Side-chain swaps in a nanobody directed at thiamine biosynthesis protein S

The target was thiamine biosynthesis protein S from Rhodophyta.

Target sequence: MNYLYLKIAGMNISCKTESKKISVEINGESFNCVSPISLYSLLEYLDFNISTVIIEHNATIISHENLYFVELKNNDKVEVVTIVGGG

Starting nanobody, numbered sequentially along the chain: EVQLVESGGGLVQPGGSLTLSCAASGFSLEYSRSAWYRQAPGKKRELVAGIYYYDSKDYADSVKGRFTISRDNAKNSVYLQMNSLRAEDTAVYYCAAKDRLTEDDDDEIYWGQGTLVTVSS

In silico complex, binder last:
């Protein structure tokens, strides 16, 4: 028995982890992205200025410091509200 | 007991390089989400670079092409290679991690004590 296959294919076997496409709704619009991806990364890709927004993930407000640690999942719903200075 | 211990900070000239290390104990970084943050005086702590469990990496725009994050699962450590350092990179650098295996969004993010990087001529 050659266990070298387990080492060579280790990511597919030993980790049981995979890259996959997911759909995330942001402000009512669907976006396709490749998992794993953080909420921080998706918002940066979409060119949001994170310092100027309030972010809800599945109805929970997420602080800016924690955005990187929110891993997006299929069918997640994100609301991004721009903080508008009315003067 | 969970600990993250940073090392490798110091004084360096502009254009220089440093390697920061973060050793974890009490949980496995292989199945965690890890990142380096930094905080300059008078500023909020900001993400510098992060690494997820598929070698999926992310970088702040200000460090792209200059910094590289990596993980050594055998040493349970995360590294930040910093090249082409600039004065604006001066900050206390923090290692942070959240254990994926618990998969609880309420779980605490673990933080290290920080290591100071000063870029000055």
């Amino acid at each position: 028995m050659n266990y070298l296959y387990l080492k060579i294919a280790g990511m597919n076997i030993s980790c049981k982890t995979e890259s996959k496409k997911i759909s995330v709704e942001i402000n009512g619009e669907s976006f396709n992205c490749v998992s794993p991806i953080s909420l921080y990364s998706l918002l940066e890709y979409l060119d949001f200025n994170i310092s100027t927004v309030i972010i809800e993930h599945n109805a929970t407000i997420i602080s800016h410091e924690n955005l990187y640690f929110v891993e997006l999942k299929n069918n997640d719903k994100v609301e991004v509200v721009t903080i508008v200075g009315g003067g | 007991e969970v600990q993250l211990v940073e090392s490798g900070g110091g004084l360096v000239q502009p254009g220089g390089s440093l390697t920061l290390s973060c050793a974890a104990s009490g949980f496995s970084l292989e199945y965690s989400r890890s990142a380096w943050y930094r905080q300059a005086p008078g500023k909020k702590r900001e993400l510098v670079a992060g690494i997820y469990y598929y070698d999926s990496k992310d970088y702040a725009d200000s460090v792209k092409g200059r910094f590289t994050i990596s993980r050594d699962n055998a040493k349970n450590s995360v590294y930040l290679q910093m090249n082409s350092l600039r004065a604006e990179d001066t900050a206390v650098y923090y290692c942070a991690a959240k254990d994926r295996l618990t998969e609880d969004d309420d779980d605490e993010i673990y933080w290290g004590q920080g290591t100071l990087v000063t870029v000055s001529s």

Every structure and every effect on binding described here was predicted by computation, not measured.

1. The first variant changed the binder's glutamate 103 to aspartate in CDR3, where the glutamate lay near the like charge of target Glu71. Introducing this swap was predicted to leave binding intact, and the starting design remained the parent. Asp103 made no lasting contact, so any repulsion relieved by shortening the side chain was probably minor.

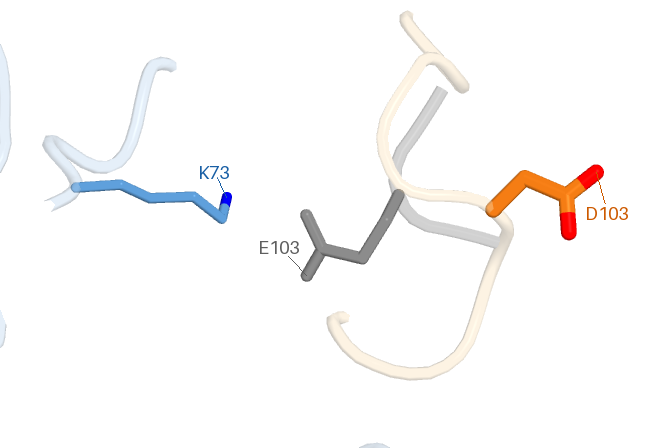
Glutamate 103 to aspartate, with the old side chain in gray, the new one in orange and target Lys73 in blue. These views use one predicted model apiece and draw its polar contacts as dashes; the discussion ignores those that don't recur across predictions.

2. In CDR2, tyrosine 54 to leucine replaced a ring that rested against target Thr17, Glu18 and Pro36. When leucine was introduced, predicted binding was essentially unchanged, and the parent was kept. Leu54 found no steady partner and the binder shifted, with its Arg33 gaining contact with target Ser38 and Tyr68. Such gains may have offset the losses.

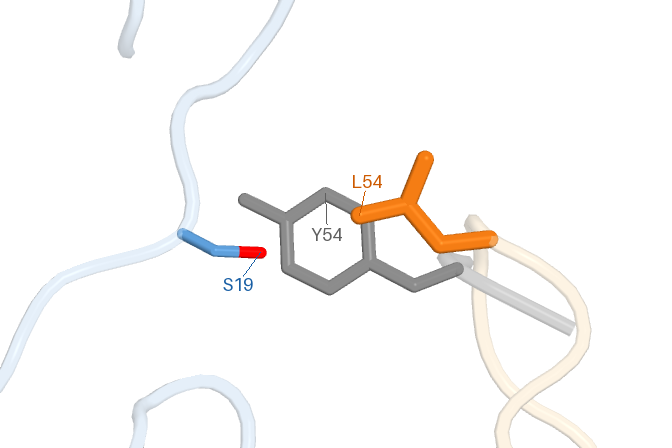
Tyrosine 54 to leucine with target Ser19, the old binder superimposed on the new pose.

3. Tyrosine 54 to glutamine replaced the same ring with a flexible amide. The change seemed to do nothing to predicted binding and was not retained. Gln54 only grazed target Thr17, and the pose moved again, suggesting that the ring's packing brought little net benefit.

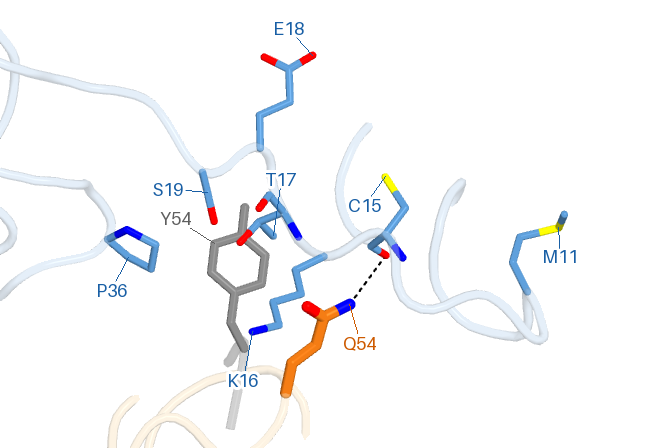
Tyrosine 54 to glutamine, with target residues including Thr17, Glu18 and Pro36.

4. Tyrosine 54 to histidine put a smaller, polar ring at that position. Introducing histidine was predicted to leave binding as it was, so the parent stood. His54 held no steady contact in the shifted pose, and aromatic character alone was apparently not enough to reproduce the tyrosine's packing.

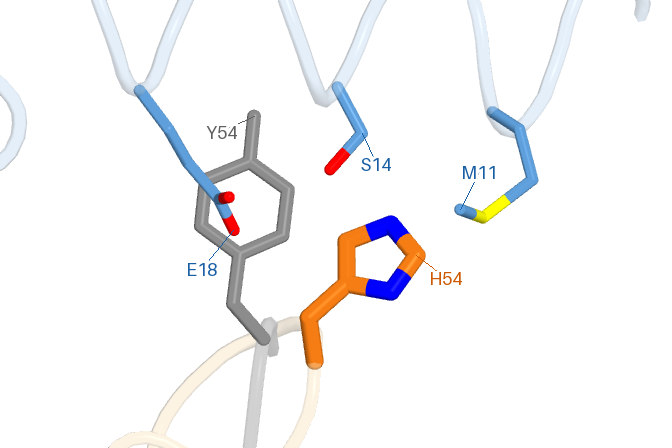
Tyrosine 54 to histidine with target Met11, Ser14 and Glu18, the old binder superimposed on the new pose.

5. Aspartate 58 to histidine altered a CDR2 residue that hydrogen-bonded to target Ser41 and lay against Tyr68. When this swap was made, computed binding stayed about level, and the parent was kept. His58 leaned on target Tyr40 instead, and the binder repositioned, perhaps trading one set of contacts for another of similar worth.

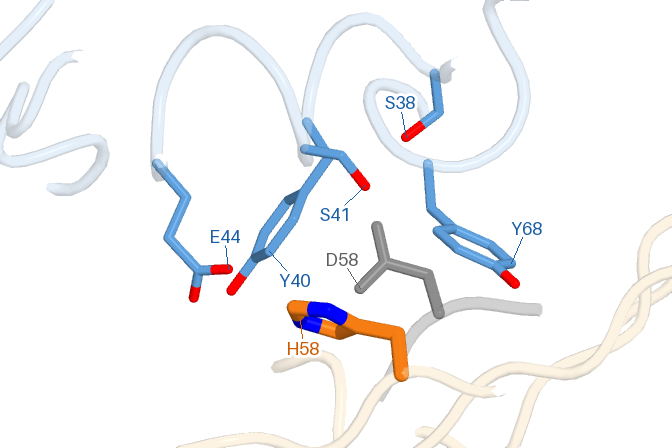
Aspartate 58 to histidine, with target residues including Tyr40, Ser41 and Tyr68.

6. Four CDR3 swaps came together: arginine 100 to methionine, leucine 101 to arginine, threonine 102 to tyrosine and aspartate 107 to glycine. Arg100 had brushed target Glu71, while the others had no stable contact. The combination seemed to help predicted binding, and this variant became the parent. Met100 lightly touched target Phe69 and Glu71, and the other new residues stayed unengaged. The pose shifted, bringing binder Arg33 against target Ser38 and Tyr68 at the cost of hydrogen bonds to Tyr68 and Phe69. These contacts did not clearly explain the gain, and no single swap could be credited.

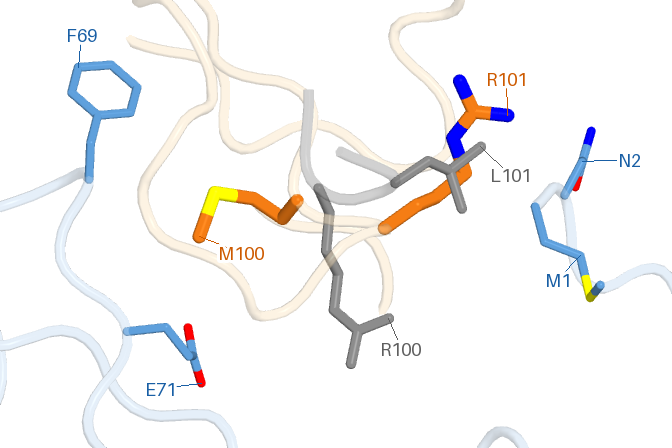
Arginine 100 to methionine and leucine 101 to arginine, with target Met1, Asn2, Phe69 and Glu71.

7. The next variant combined arginine 33 to valine in CDR1, tyrosine 52 to valine in CDR2, and methionine 100 to tryptophan and isoleucine 109 to glycine in CDR3. Arg33 had lain against target Ser38, Tyr68 and Phe69 and formed a salt bridge with Glu71. Tyr52 had met target Pro36, Met100 had skimmed Phe69 and Glu71, and Ile109 had covered Asn66 and Phe69. Introducing these swaps was predicted to lower binding sharply, and they were discarded. The binder could not be placed reliably on the target. Losing the salt bridge and the packing around Phe69 was a plausible cause, though the effects could not be separated.

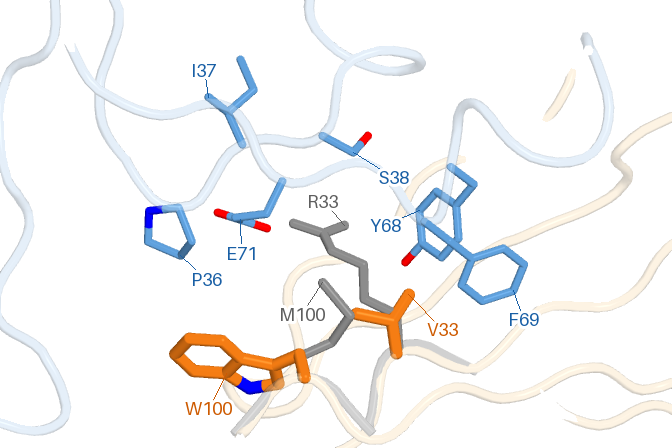
Arginine 33 to valine and methionine 100 to tryptophan, superimposed on the parent's pose, with target residues including Tyr68, Phe69 and Glu71.

8. Glutamate 103 to aspartate was tried in the current parent, where the glutamate just reached target Lys73. When aspartate was introduced, modelled binding was essentially unchanged, and the swap was not kept. Asp103 formed a salt bridge with Lys73, but such pairs often repay little more than the cost of displacing water, which may have applied here.

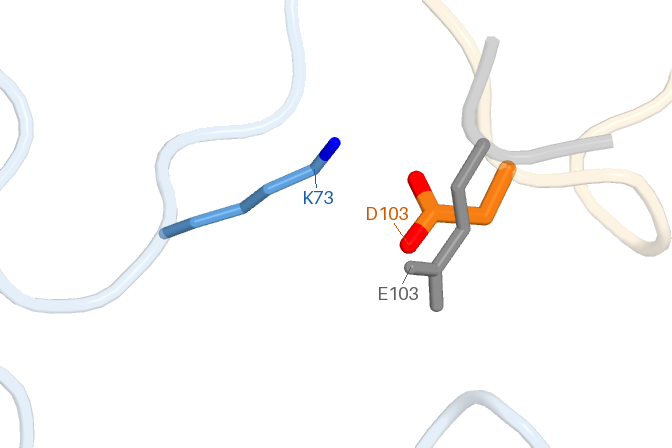
Glutamate 103 to aspartate, shown with target Lys73.

9. Alanine 97 to leucine enlarged a residue at the base of CDR3 that made glancing contact with target Phe69. The change seemed to hurt predicted binding and was dropped. Leu97 touched Phe69 no more firmly. The contacts offered no explanation, although the added bulk might have strained the base of the loop.

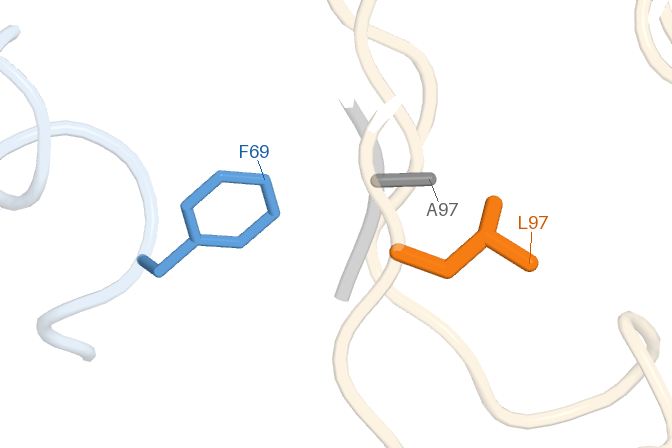
Alanine 97 to leucine, shown with target Phe69.

10. Tyrosine 52 to asparagine replaced the CDR2 ring that sat against target Pro36. Introducing asparagine was predicted to raise binding, and the variant became the parent. The backbone of Asn52 hydrogen-bonded to target Tyr68, while the neighbouring binder Tyr53 gained packing and a hydrogen bond with target Glu71. The smaller residue probably let the loop settle more favorably against this surface.

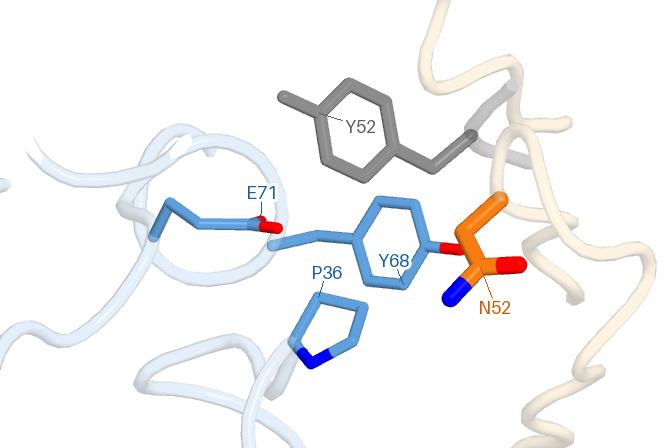
Tyrosine 52 to asparagine, with target Pro36, Tyr68 and Glu71.

11. In CDR1, tyrosine 31 to asparagine removed a ring that rested on target Met11 and hydrogen-bonded to its backbone. When this swap entered the parent, predicted binding hardly moved, and tyrosine was retained. Asn31 had no steady contact, and binder Tyr54 parted from target Lys16, implying that these interactions contributed little.

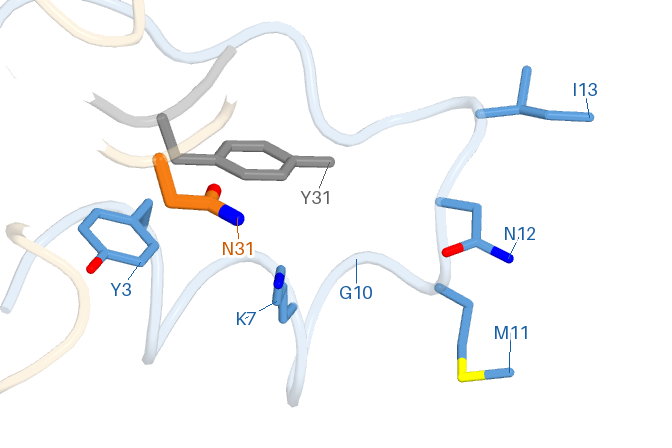
Tyrosine 31 to asparagine, with target residues including Gly10, Met11 and Asn12.

12. Tyrosine 54 to asparagine changed a residue that now lay against target Cys15, Lys16 and Pro36 and hydrogen-bonded to the Cys15 backbone. The change seemed to help computed binding and was carried forward in a new parent. Asn54 merely brushed Pro36, but binder Arg33 gained a hydrogen bond to the backbone of target Tyr68, and the backbone of binder Gly50 bonded to that tyrosine too. Some packing on target Ser38 and Glu71 was lost. The benefit was probably indirect, through better seating around Tyr68. Because leucine, glutamine and histidine had been neutral in an earlier parent, it could have depended on asparagine itself or on the intervening swaps.

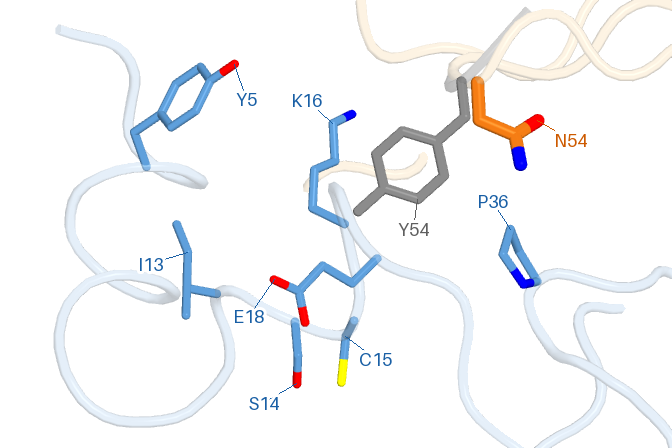
Tyrosine 54 to asparagine, with target residues including Cys15, Lys16 and Pro36.

13. Glutamate 103 to aspartate was applied to this parent, in which the glutamate lightly touched target Asn12 and Lys73. Introducing it was predicted to leave binding intact, and the parent stayed. Asp103 again paired with Lys73, and binder Tyr53 gained a hydrogen bond to the backbone of target Lys16. Across three backgrounds, the length of this acidic side chain appeared unimportant.

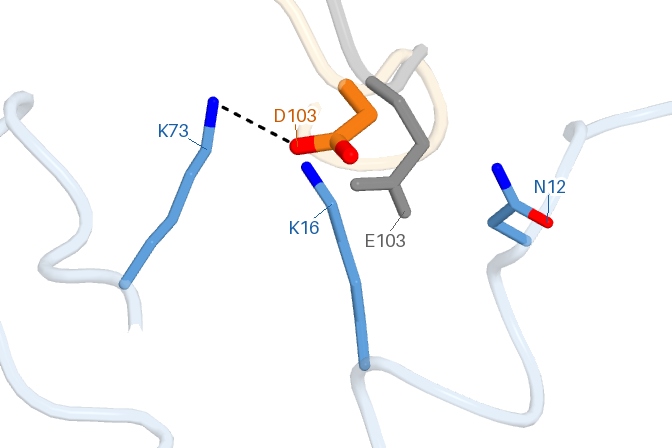
Glutamate 103 to aspartate, with target Asn12, Lys16 and Lys73.

14. Tyrosine 53 to methionine replaced a CDR2 ring that pressed against target Lys16 and Pro36 and hydrogen-bonded to Glu71. When methionine was introduced, predicted binding was greatly weakened, and the swap was rejected. Met53 kept only a faint contact with Pro36. Methionine has neither a flat ring to lay against proline nor a hydroxyl to offer a carboxylate, which likely accounted for the loss.

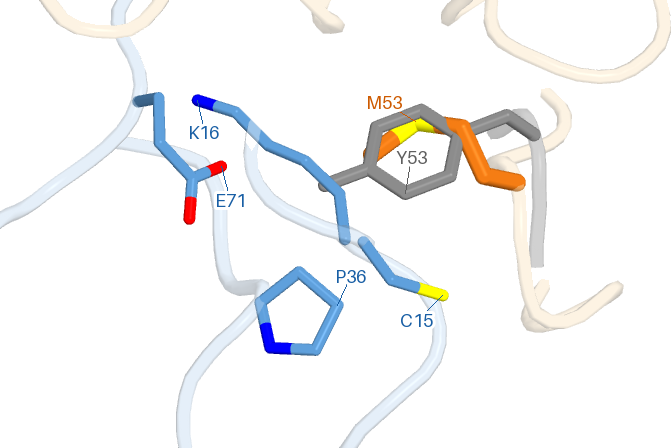
Tyrosine 53 to methionine, with target Cys15, Lys16, Pro36 and Glu71.

15. Aspartate 55 to glycine removed a CDR2 side chain that had no persistent contact with the target. The change seemed to do nothing to modelled binding and was not adopted. Gly55 was equally unengaged, suggesting that the lost charge and added flexibility mattered little there.

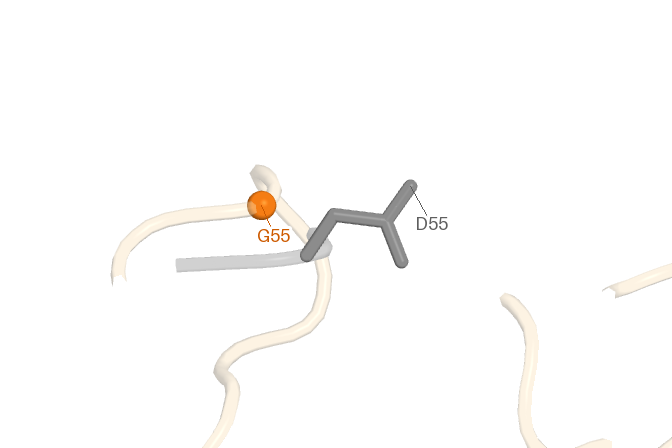
Aspartate 55 to glycine, with no target residue near enough to be shown.

16. Another CDR3 variant combined alanine 96 to leucine, arginine 101 to tyrosine, glutamate 103 to tryptophan and aspartate 105 to tyrosine. Ala96 had sat against target Phe69 and Glu103 had grazed Asn12 and Lys73, while the others had no steady partner. Introducing the set was predicted to lower binding severely, so the parent was kept. Leu96 still met Phe69. Tyr101 lay on target Ile13 and Cys15 and bonded backbone to backbone with Lys16, Trp103 rested on target Lys16 and Lys20, and Tyr105 brushed target Asn2. However, the pose shifted, breaking the bond from binder Tyr53 to target Glu71 and lifting binder Ile109 and Trp111 off target Asn66 and Glu65. The bulky residues may collectively have drawn the binder away from more valuable contacts.

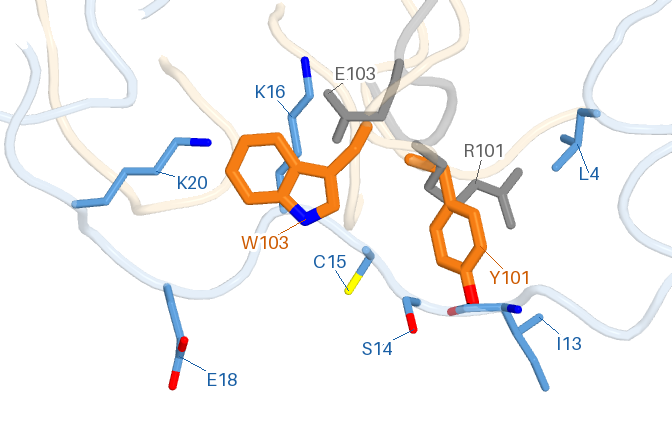
Arginine 101 to tyrosine and glutamate 103 to tryptophan, the old binder superimposed on the new pose, with target residues including Ile13, Cys15, Lys16 and Lys20.

17. Arginine 101 to leucine restored the starting residue at a CDR3 position with no stable target contact. When leucine was reintroduced, predicted binding was essentially unchanged, and arginine stayed. Leu101 also found no partner, and only a little packing was exchanged elsewhere. Arginine therefore seemed dispensable, at least in this parent.

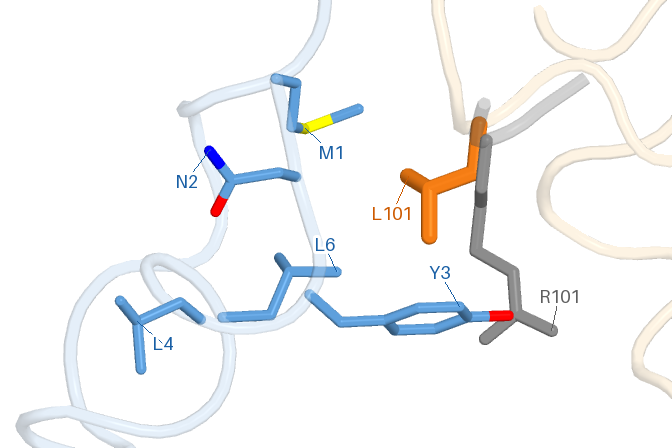
Arginine 101 to leucine, with target residues including Met1, Asn2 and Tyr3.

18. Arginine 33 to leucine changed the CDR1 residue that lay across target Tyr68 and Phe69, hydrogen-bonded to the Tyr68 backbone and formed a salt bridge with Glu71. The change seemed to hurt predicted binding badly and was discarded. Leu33 retained only the Phe69 contact, and binder Gly50 lost its bond to Tyr68, although binder Arg101 reached target Tyr3. Hydrophobic packing alone apparently could not replace arginine's reach, charge and hydrogen bonding.

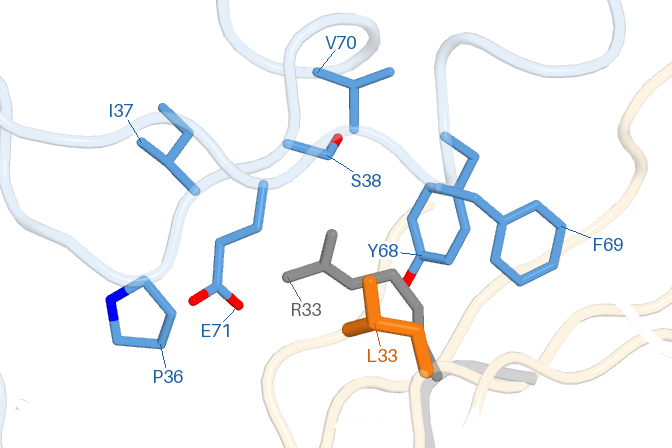
Arginine 33 to leucine, with target residues including Tyr68, Phe69 and Glu71.

19. Isoleucine 51 to valine shortened a CDR2 residue whose backbone hydrogen-bonded to target Tyr68. Introducing valine was predicted to leave binding intact, and the parent was retained. Val51 made the same bond, as might be expected of an interaction that used the main chain.

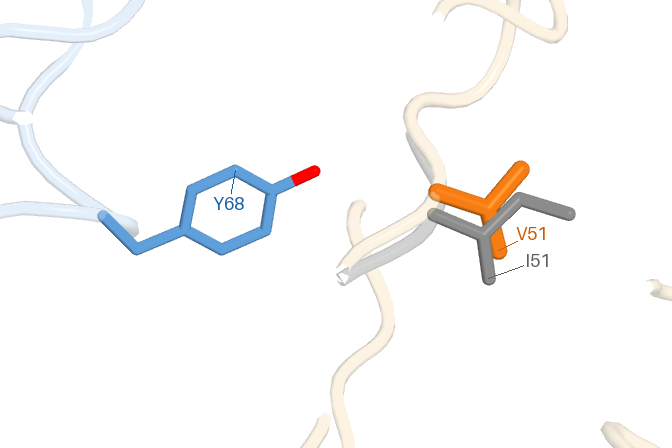
Isoleucine 51 to valine, shown with target Tyr68.

The best design overall was variant 12. It carried tyrosine 52 to asparagine, tyrosine 54 to asparagine, arginine 100 to methionine, leucine 101 to arginine, threonine 102 to tyrosine and aspartate 107 to glycine. Its predicted binding was far better than that of the starting nanobody, and its interface was modelled with moderate confidence.

Final sequence: EVQLVESGGGLVQPGGSLTLSCAASGFSLEYSRSAWYRQAPGKKRELVAGINYNDSKDYADSVKGRFTISRDNAKNSVYLQMNSLRAEDTAVYYCAAKDMRYEDDDGEIYWGQGTLVTVSS

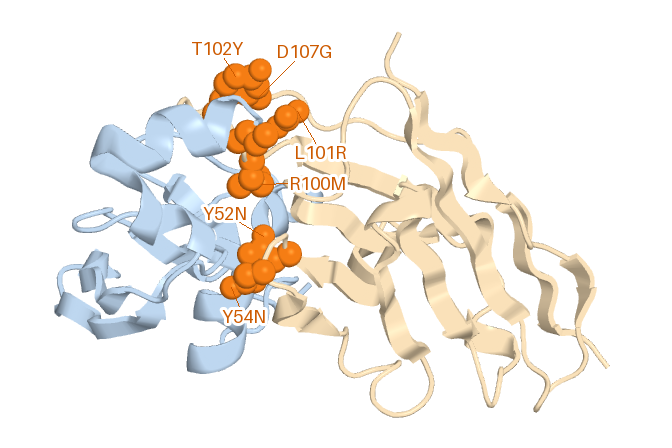
The whole final complex, with the target in pale blue, the binder in pale orange and the side chains that differ from the start as orange spheres.

Taken together, the predictions favored a binder seated around target Tyr68, Phe69 and Glu71. The clearest preferences were for arginine at binder position 33, which engaged that patch through packing, charge and hydrogen bonding, and tyrosine at 53, which lay on target Lys16 and Pro36 while bonding to Glu71. Asparagine was preferred to tyrosine at the flanking positions 52 and 54, probably because it helped CDR2 settle against Tyr68. The CDR3 swaps that were carried forward were supported only as a group, with Met100 finally resting on target Glu71.

Other contacts completed the modelled interface, although most were not tested singly. Binder Ala35, Leu47 and Asp58 and the backbones of Gly50 and Ile51 surrounded target Tyr68. Binder Tyr37, Ala96, Lys98 and Ile109 enclosed target Phe69, and the framework residues Tyr37, Arg45 and Trp111 held target Glu65.

The predictions argued against replacing binder Arg33 or Tyr53 with a simple hydrophobic side chain, enlarging Ala97 to leucine, or loading CDR3 with several bulky residues at once. They were largely indifferent to the single swaps tried at positions 31, 51, 55, 58, 101 and 103. Above all, they favored preserving the contacts with target Tyr68, Phe69 and Glu71 over adding new ones at the margins.